The target is a DUF2218 domain-containing protein from Rhodobacterales: MFVTTARFATPHAAKYIAQLCKHFAHKVPADWDEGQGQAALPSGPVSLRAEADALLVRITAEDAKAMIQSRFVVDSHLVTFAHREGFTGLQWQIEAAPAEVG

The starting design is a minibinder of 93 residues: SKELVKAVKKTLNEQAAIVAKLVKQLNPANAREFYEDYLKIDQVFSRPWLAFLGAKSPKLKKLQGKRLRKALKQFNADFKKVVAKAKAKIAAQ

Folding the sequences together gives this model.
Amino acid sequence: MFVTTARFATPHAAKYIAQLCKHFAHKVPADWDEGQGQAALPSGPVSLRAEADALLVRITAEDAKAMIQSRFVVDSHLVTFAHREGFTGLQWQIEAAPAEVG
Amino acid sequence: SKELVKAVKKTLNEQAAIVAKLVKQLNPANAREFYEDYLKIDQVFSRPWLAFLGAKSPKLKKLQGKRLRKALKQFNADFKKVVAKAKAKIAAQ
Repeated sequence: MFVTTARFATPHAAKYIAQLCKHFAHKVPADWDEGQGQAALPSGPVSLRAEADALLVRITAEDAKAMIQSRFVVDSHLVTFAHREGFTGLQWQIEAAPAEVG
Repeated sequence: SKELVKAVKKTLNEQAAIVAKLVKQLNPANAREFYEDYLKIDQVFSRPWLAFLGAKSPKLKKLQGKRLRKALKQFNADFKKVVAKAKAKIAAQ
């Protein structure tokens, strides 16, 4: 399994969490509050966390295809919601996957 | 146009299939490097891709479409280099 993360410097993290999760809830299980959100995307779970000055995004994916799909879903919606901040996409980092025994 | 969107999606699917096949032949360290190389060029490509999808007017969509076509050609070229490096690592194992 792969884990990818991103940090988006913004004072509006709680607003974006609500916008993202509200949109995702039309098609998948999603829930949120002002500090965090999560959604069960078909390509894997996404979790969101608000800091005062940043939005933190975490995606879990089984393979590279699922990772790219999930990153695109988040990026494409943030382009819409955060266009006034000049958002052009997140800077994604690959985290070390948890030890996989299988 | 819709043809450009279809071409991008086809490219992404074809590349993902090649990545899955090659990664099975790599030891864990080389597989991690290969994934990092691939996801890095994908991240670079995603900027003009997102700019195209976010373009609101037909005029802006046409302009961003031209930029996306150039970026897709570059993405394919970069992918060939990532694949060549992975194949060299396989041969050296």

The site combines a helical surface of the target, running from A64 through I68 and F72 to V79, with nearby F2 and a loop carrying W92 and I94. The binder lays its second helix across this surface, while its first helix reaches the target's K65. All structures and outcomes here are computed predictions, not measurements. Each round makes one mutation in the working design, the best binder so far.

## Round 1: position 32

We begin with R to K at position 32, in the binder's second helix, where arginine hydrogen-bonds to the backbone of the target's I94. This mutation would impair recognition of the target. True?

Result: True, recognition is predicted to suffer. The variant cannot be placed reliably on the target. Lysine keeps the charge, so arginine's reach or its branched hydrogen-bonding group may be what matters. R32 stays.

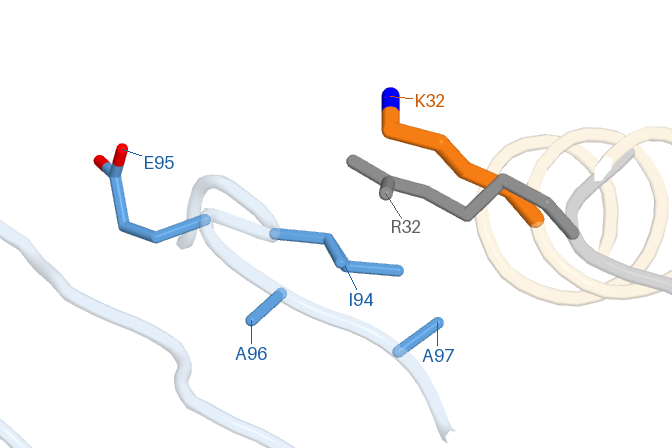
R to K at position 32, with the old side chain gray, the new one orange and target residues I94 to A97 blue. Throughout, dashed lines are the polar contacts of just the one model drawn; some don't hold up in repeat predictions, and the text doesn't count them.

## Round 2: position 49

Farther along that helix, the binder's W49 rests against the target's F72. How would W to L at position 49 change the interaction?

Result: It is predicted to weaken it, and no dependable bound arrangement emerges. Leucine is hydrophobic but may be too short to reach F72 well. We keep W49.

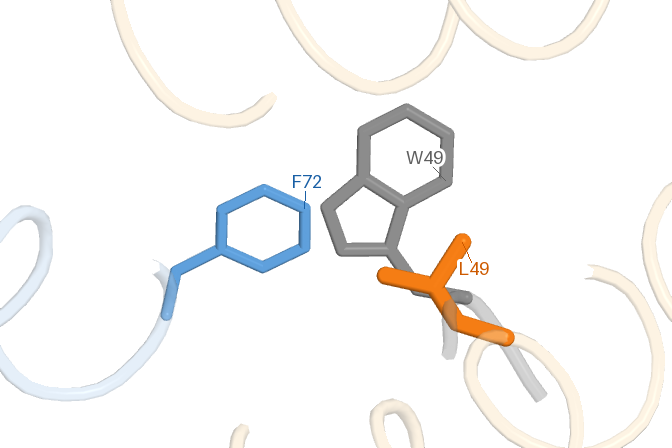
W to L at position 49, beside the target's F72.

## Round 3: position 50

The binder's L50 nestles among the target's F72, D75, S76 and V79. What is the verdict on L to Y at position 50?

Result: Detrimental to predicted binding, with the binder's placement left uncertain. A long, rigid ring probably fits poorly in a space that accommodates leucine. L50 remains.

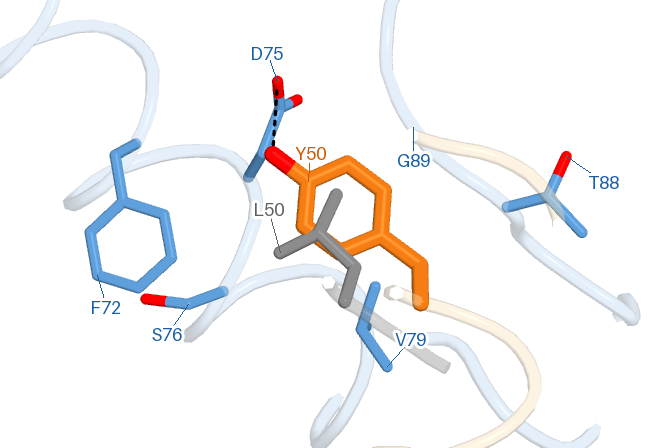
L to Y at position 50, with the target's F72, D75, S76 and V79.

## Round 4: position 16

In the first helix, the binder's small A16 touches the target's K65. Is A to Y at position 16 an improvement over the working design?

Result: Yes, a large predicted improvement. Tyrosine meets both K65 and I68 of the target, plausibly covering nonpolar surface beyond alanine's reach. Elsewhere, the binder's R47 gains contact with the target's G89 and hydrogen bonds to the G89 and L90 backbone, which may contribute. Y16 is carried forward.

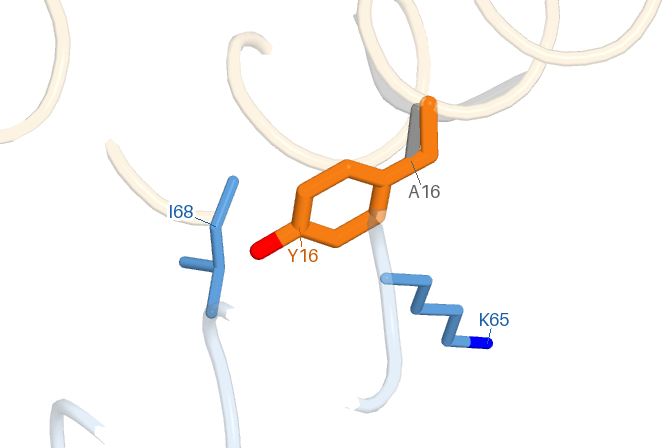
A to Y at position 16, beside the target's K65 and I68.

## Round 5: position 24

The binder's K24, also in the first helix, has no lasting contact with the target. Should we consider K to N at position 24 a downgrade?

Result: Yes, a severe predicted downgrade. Asparagine only grazes the target's E100. The binder's Y38 loses the target's A64, and its R47 loses the hydrogen bonds to the target's G89 and L90. Asparagine favors helices less than lysine does, so an indirect shift in the binder is possible, though local contacts do not explain the loss. K24 stays.

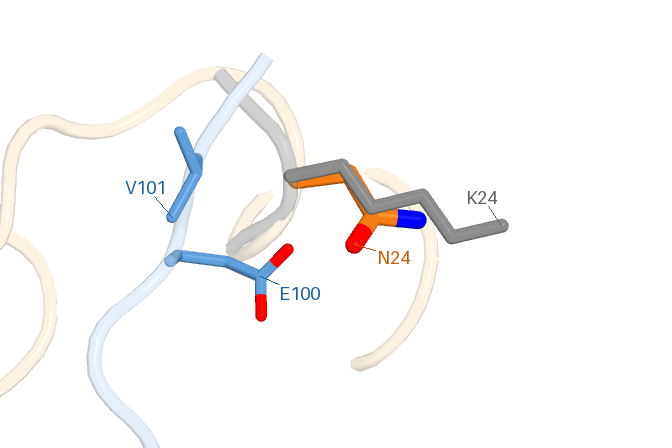
K to N at position 24, with the target's E100 and V101.

## Round 6: position 43

In the second helix, the binder's Q43 lies against the target's Q91 and W92 and hydrogen-bonds to the W92 backbone. Does Q to E at position 43 cost affinity?

Result: Yes, predicted affinity falls sharply. Glutamate merely brushes the target's R71, L90, Q91 and W92, and a new hydrogen bond from the binder's L39 backbone to R71 does not compensate. Glutamine's amide can donate a hydrogen bond to a backbone carbonyl, whereas charged glutamate cannot, which likely explains the difference. We retain Q43.

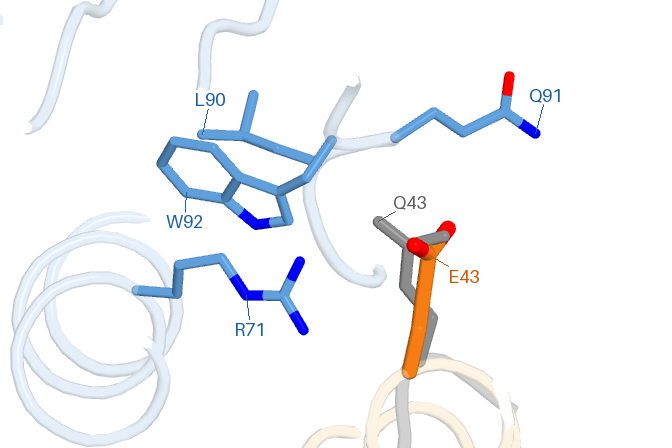
Q to E at position 43, with the target's R71, L90, Q91 and W92.

## Round 7: position 53

Near the end of the second helix, the binder's L53 contacts the target's F72. L to F at position 53 would impair recognition. True?

Result: Not true; recognition is predicted to improve. Phenylalanine touches the target's F72 and S76, although the binder's R47 gives up its hydrogen bond to the target's G89. A longer side chain may cover this edge of the site better. F53 joins the working design.

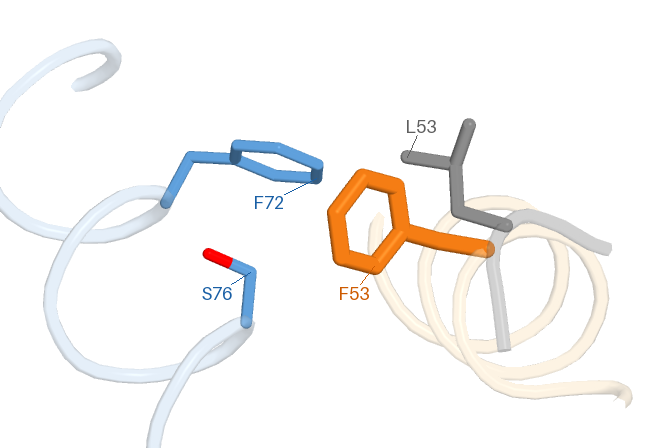
L to F at position 53, beside the target's F72 and S76.

## Round 8: position 40

The binder's K40 sits in the second helix without consistently touching the target. How would K to N at position 40 change the interaction?

Result: It is not expected to change it. Asparagine makes no lasting contact either, suggesting that the interface depends little on this side chain or its charge. With nothing gained, K40 stays.

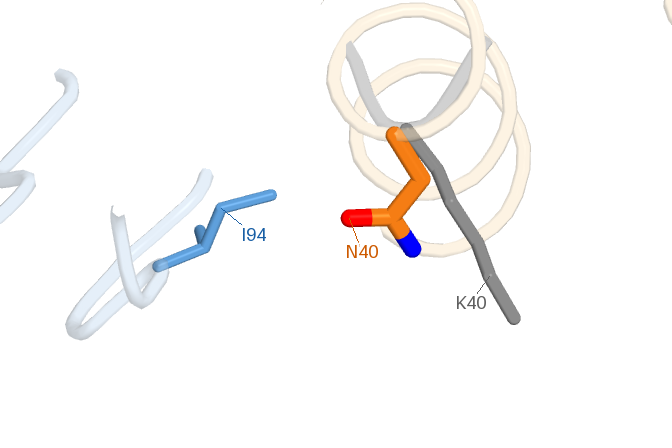
K to N at position 40, with the target's I94.

## Round 9: position 49

We return to the binder's W49, still against the target's F72. What is the verdict on W to R at position 49?

Result: Neutral in the prediction. Arginine keeps the contact with F72, though the binder's F53 loses its own. Since leucine fares worse in an earlier design, reach may count for more here than aromaticity: arginine offers a long chain ending in a flat group. W49 is retained.

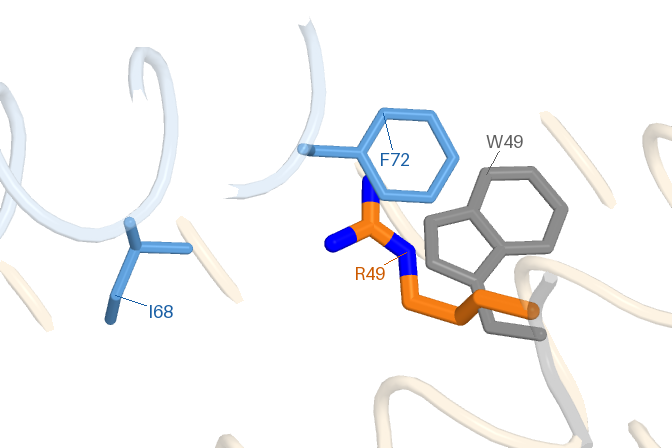
W to R at position 49, with the target's I68 and F72.

## Round 10: position 47

From the second helix, the binder's R47 touches T88 and G89 in the target's loop and hydrogen-bonds to the L90 backbone. Does R to Y at position 47 improve on the working design?

Result: No, predicted binding is on par. Tyrosine preserves the G89 contact and the bond to L90, so a positive charge appears unnecessary here. We continue with R47.

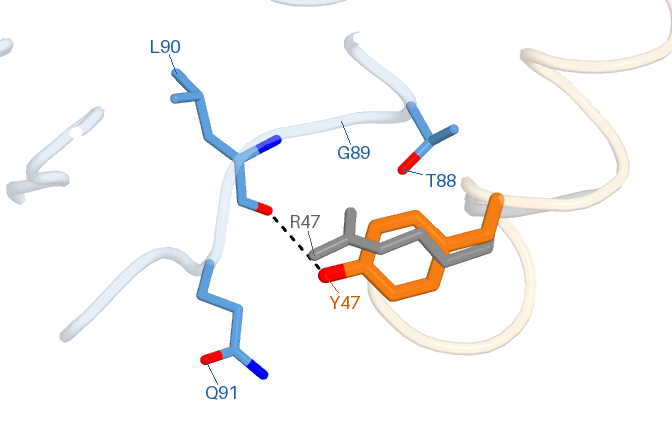
R to Y at position 47, beside target residues T88 to Q91.

## Round 11: position 16

The binder's Y16 covers the target's K65 and I68. Should Y to E at position 16, which puts an acid near that lysine, count as a downgrade?

Result: Yes, a large predicted downgrade. Glutamate touches K65 without forming a salt bridge, and the I68 contact disappears. Alanine also misses I68, so this position seems to reward broad nonpolar coverage more than a complementary charge. Y16 stays.

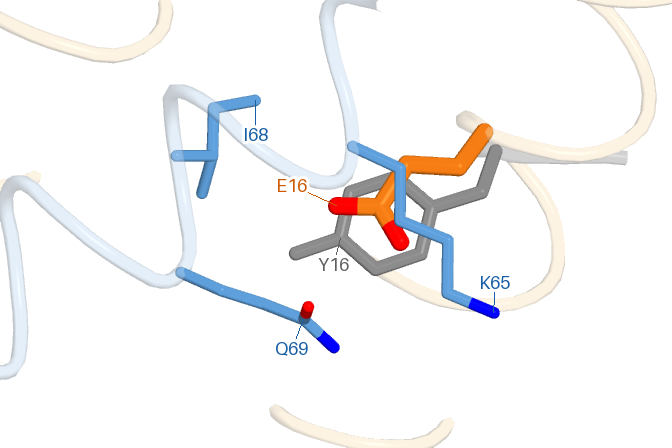
Y to E at position 16, with the target's K65, I68 and Q69.

## Round 12: position 47

The binder's R47 still reaches the target's T88, G89 and L90. Does the variant with R to S at position 47 lose affinity?

Result: Yes, affinity is predicted to drop, even though the binder's D42 gains a salt bridge with the target's R71. Serine only skims the target's T88. Its small size or weak preference for helices may be responsible, so we cannot simply blame the missing hydrogen bond. R47 remains.

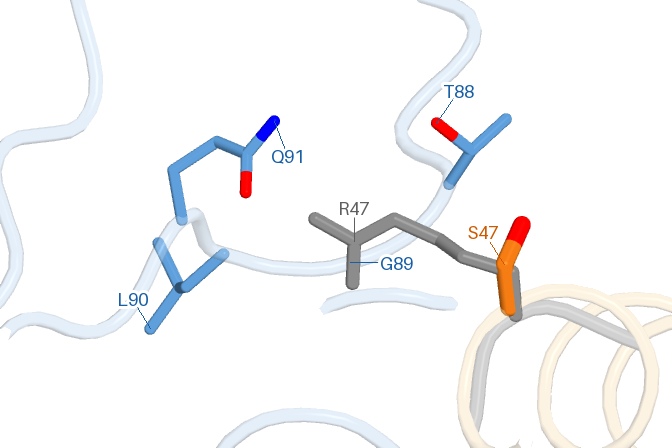
R to S at position 47, with target residues T88 to Q91.

## Round 13: position 50

Consider again the binder's L50, set among the target's F72, D75, S76 and V79. L to M at position 50 would impair recognition. True?

Result: True, and the predicted loss is large. Methionine touches the same residues, and the binder's Q43 even adds a hydrogen bond to the target's Q91, so the contacts do not explain it. With tyrosine also unfavorable, leucine's compact, branched shape may be what suits this spot. We keep L50.

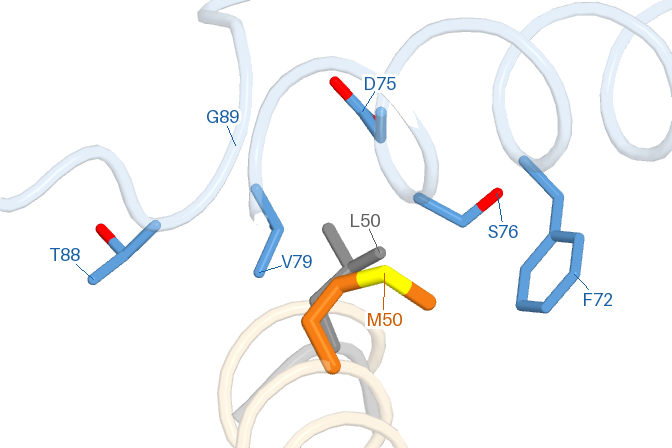
L to M at position 50, with the target's F72, D75, S76 and V79.

## Round 14: position 35

Early in the second helix, the binder's Y35 leans on the target's F2. How would Y to Q at position 35 change the interaction?

Result: It is predicted to strengthen it. Glutamine keeps F2, adds contact with the target's A64 and hydrogen-bonds to that residue's backbone. The binder's R32 also gains contact with F2 and a hydrogen bond to the target's M1 backbone. A slim, flexible amide probably reaches a backbone partner that the ring cannot. Q35 is carried forward.

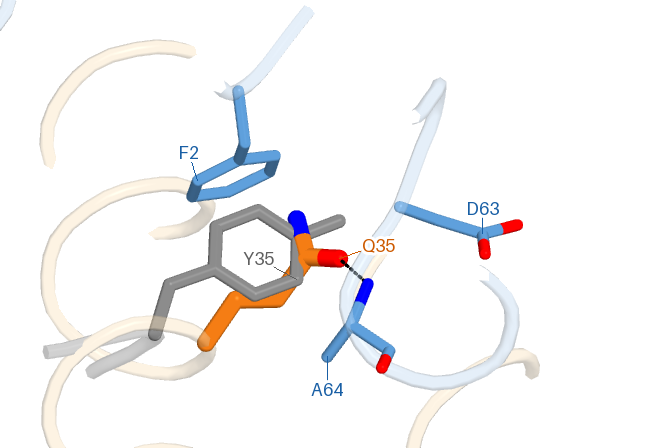
Y to Q at position 35, beside the target's F2, D63 and A64.

## Round 15: position 42

Midway along the second helix, the binder's D42 touches the target's I68. What is the verdict on D to N at position 42?

Result: Neutral for predicted binding. The similarly sized asparagine also touches I68. The starting design's salt bridge to the target's R71 is already absent from the working design, which may be why removing the charge matters little. D42 stays.

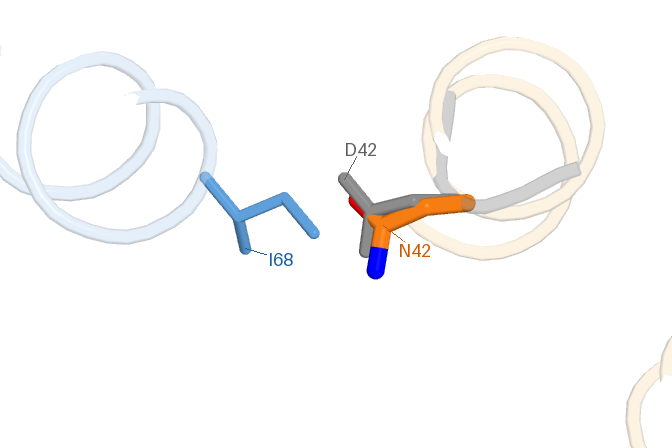
D to N at position 42, beside the target's I68.

## Round 16: position 53

The binder's F53 lies against the target's F72 and S76. Is F to K at position 53 an improvement?

Result: No, it is predicted to be on par. Lysine keeps F72 but not S76, so neither the ring nor the S76 contact seems essential. Its long hydrocarbon stem may supply reach that leucine lacks. We retain F53.

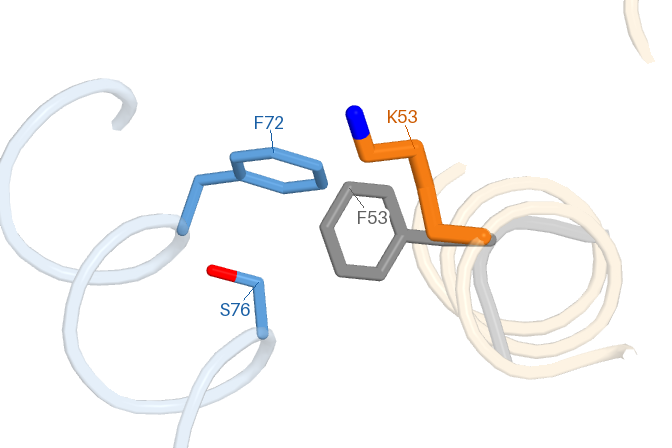
F to K at position 53, with the target's F72 and S76.

## Round 17: position 47

The binder's R47 now hydrogen-bonds to the target's backbone at T88, G89 and L90, and rests on G89. Should we regard R to I at position 47 as a downgrade?

Result: No, the prediction is essentially a lateral move. Isoleucine has no persistent target contact, so those hydrogen bonds appear dispensable in this design. Contacts alone do not explain why isoleucine and tyrosine are tolerated while serine is not; bulk may matter, though the working design has also changed. R47 stays.

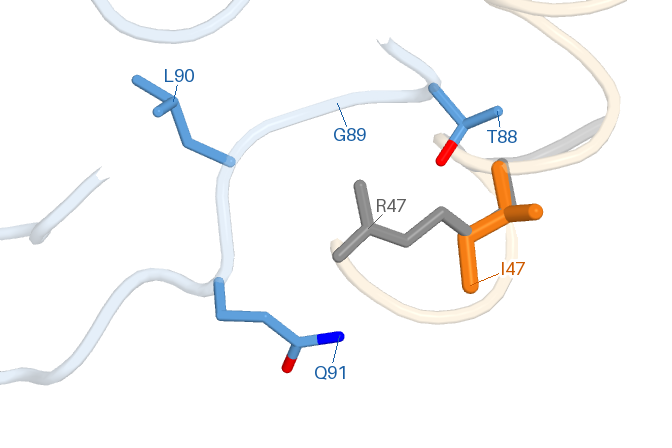
R to I at position 47, with target residues T88 to Q91.

## Round 18: position 39

In the second helix, the binder's L39 contacts the target's F2, A64, M67, I68 and I94. Does L to K at position 39 cost affinity?

Result: Yes, the predicted loss is severe, and the variant has no trustworthy placement on the target. Lysine would probably bury a charge among nonpolar side chains with no partner to offset it. L39 remains.

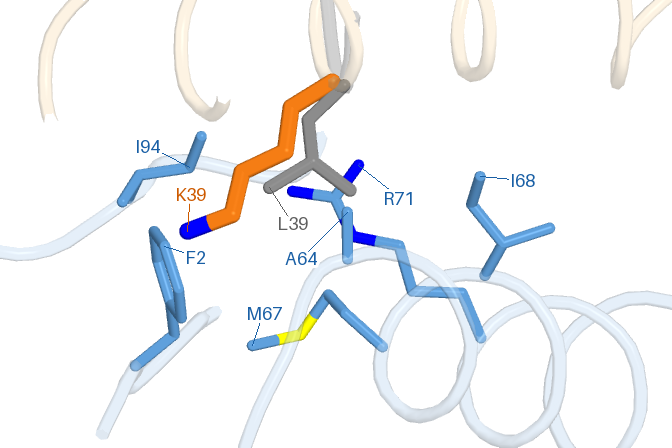
L to K at position 39, overlaid on the earlier design's pose, with the target's F2, A64, M67, I68, R71 and I94.

## Round 19: position 27

The binder's N27 lies in the loop between its first and second helices, without a regular partner on the target. N to G at position 27 would impair recognition. True?

Result: Not true; predicted recognition holds steady. Glycine also makes no lasting contact, and a loop away from the interface can plausibly tolerate its flexibility. N27 is kept.

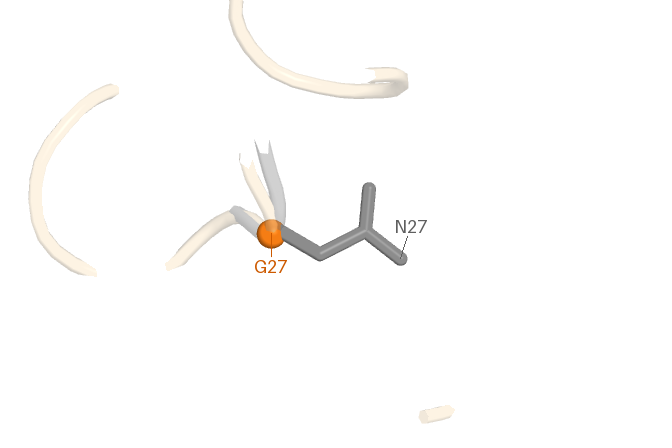
N to G at position 27, with no target residue near enough to be drawn.

## What the target wants

The best design of the series combines A to Y at position 16, Y to Q at position 35 and L to F at position 53. It ranks far above the start in predicted binding, and its interface is modelled with confidence.

Its sequence is: SKELVKAVKKTLNEQYAIVAKLVKQLNPANAREFQEDYLKIDQVFSRPWLAFFGAKSPKLKKLQGKRLRKALKQFNADFKKVVAKAKAKIAAQ

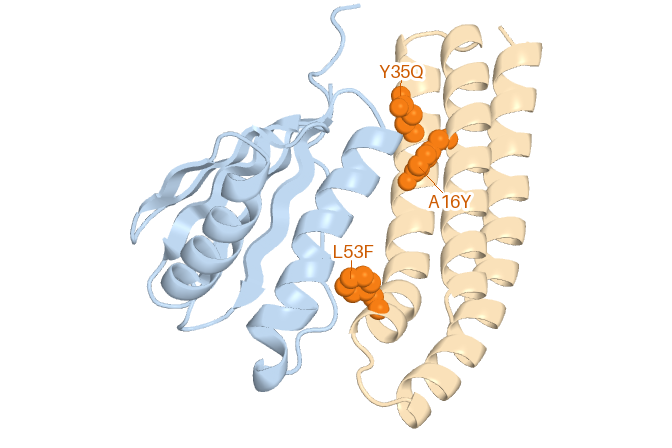
The whole final complex, with the target pale blue, the binder pale orange and side chains that differ from the start as orange spheres.

The predictions favor a nonpolar center. The binder's L39 fills the patch around the target's M67, I68 and I94, and its L50 sits between the target's F72 and V79. Tyrosine at binder position 16 extends coverage over the target's K65 and I68. Around the target's F72, reach appears more important than a ring, with W or R serving at binder position 49 and F or K at 53.

Around that center, they favor hydrogen bonds to the target's backbone: the binder's Q35 to A64, its Q43 to W92, and its R32 to M1 and E95. Binder position 47 accepts R, Y or I, and positions 27, 40 and 42 tolerate the mutations tried.

They disfavor lysine at binder position 39, glutamate at 16 or 43, tyrosine at 50, and shorter side chains such as lysine at 32, serine at 47 and leucine at 49. They also counsel care with mutations that look harmless: methionine at 50 preserves its contacts, and asparagine at 24 replaces a residue with no steady ones, yet each sharply lowers predicted binding.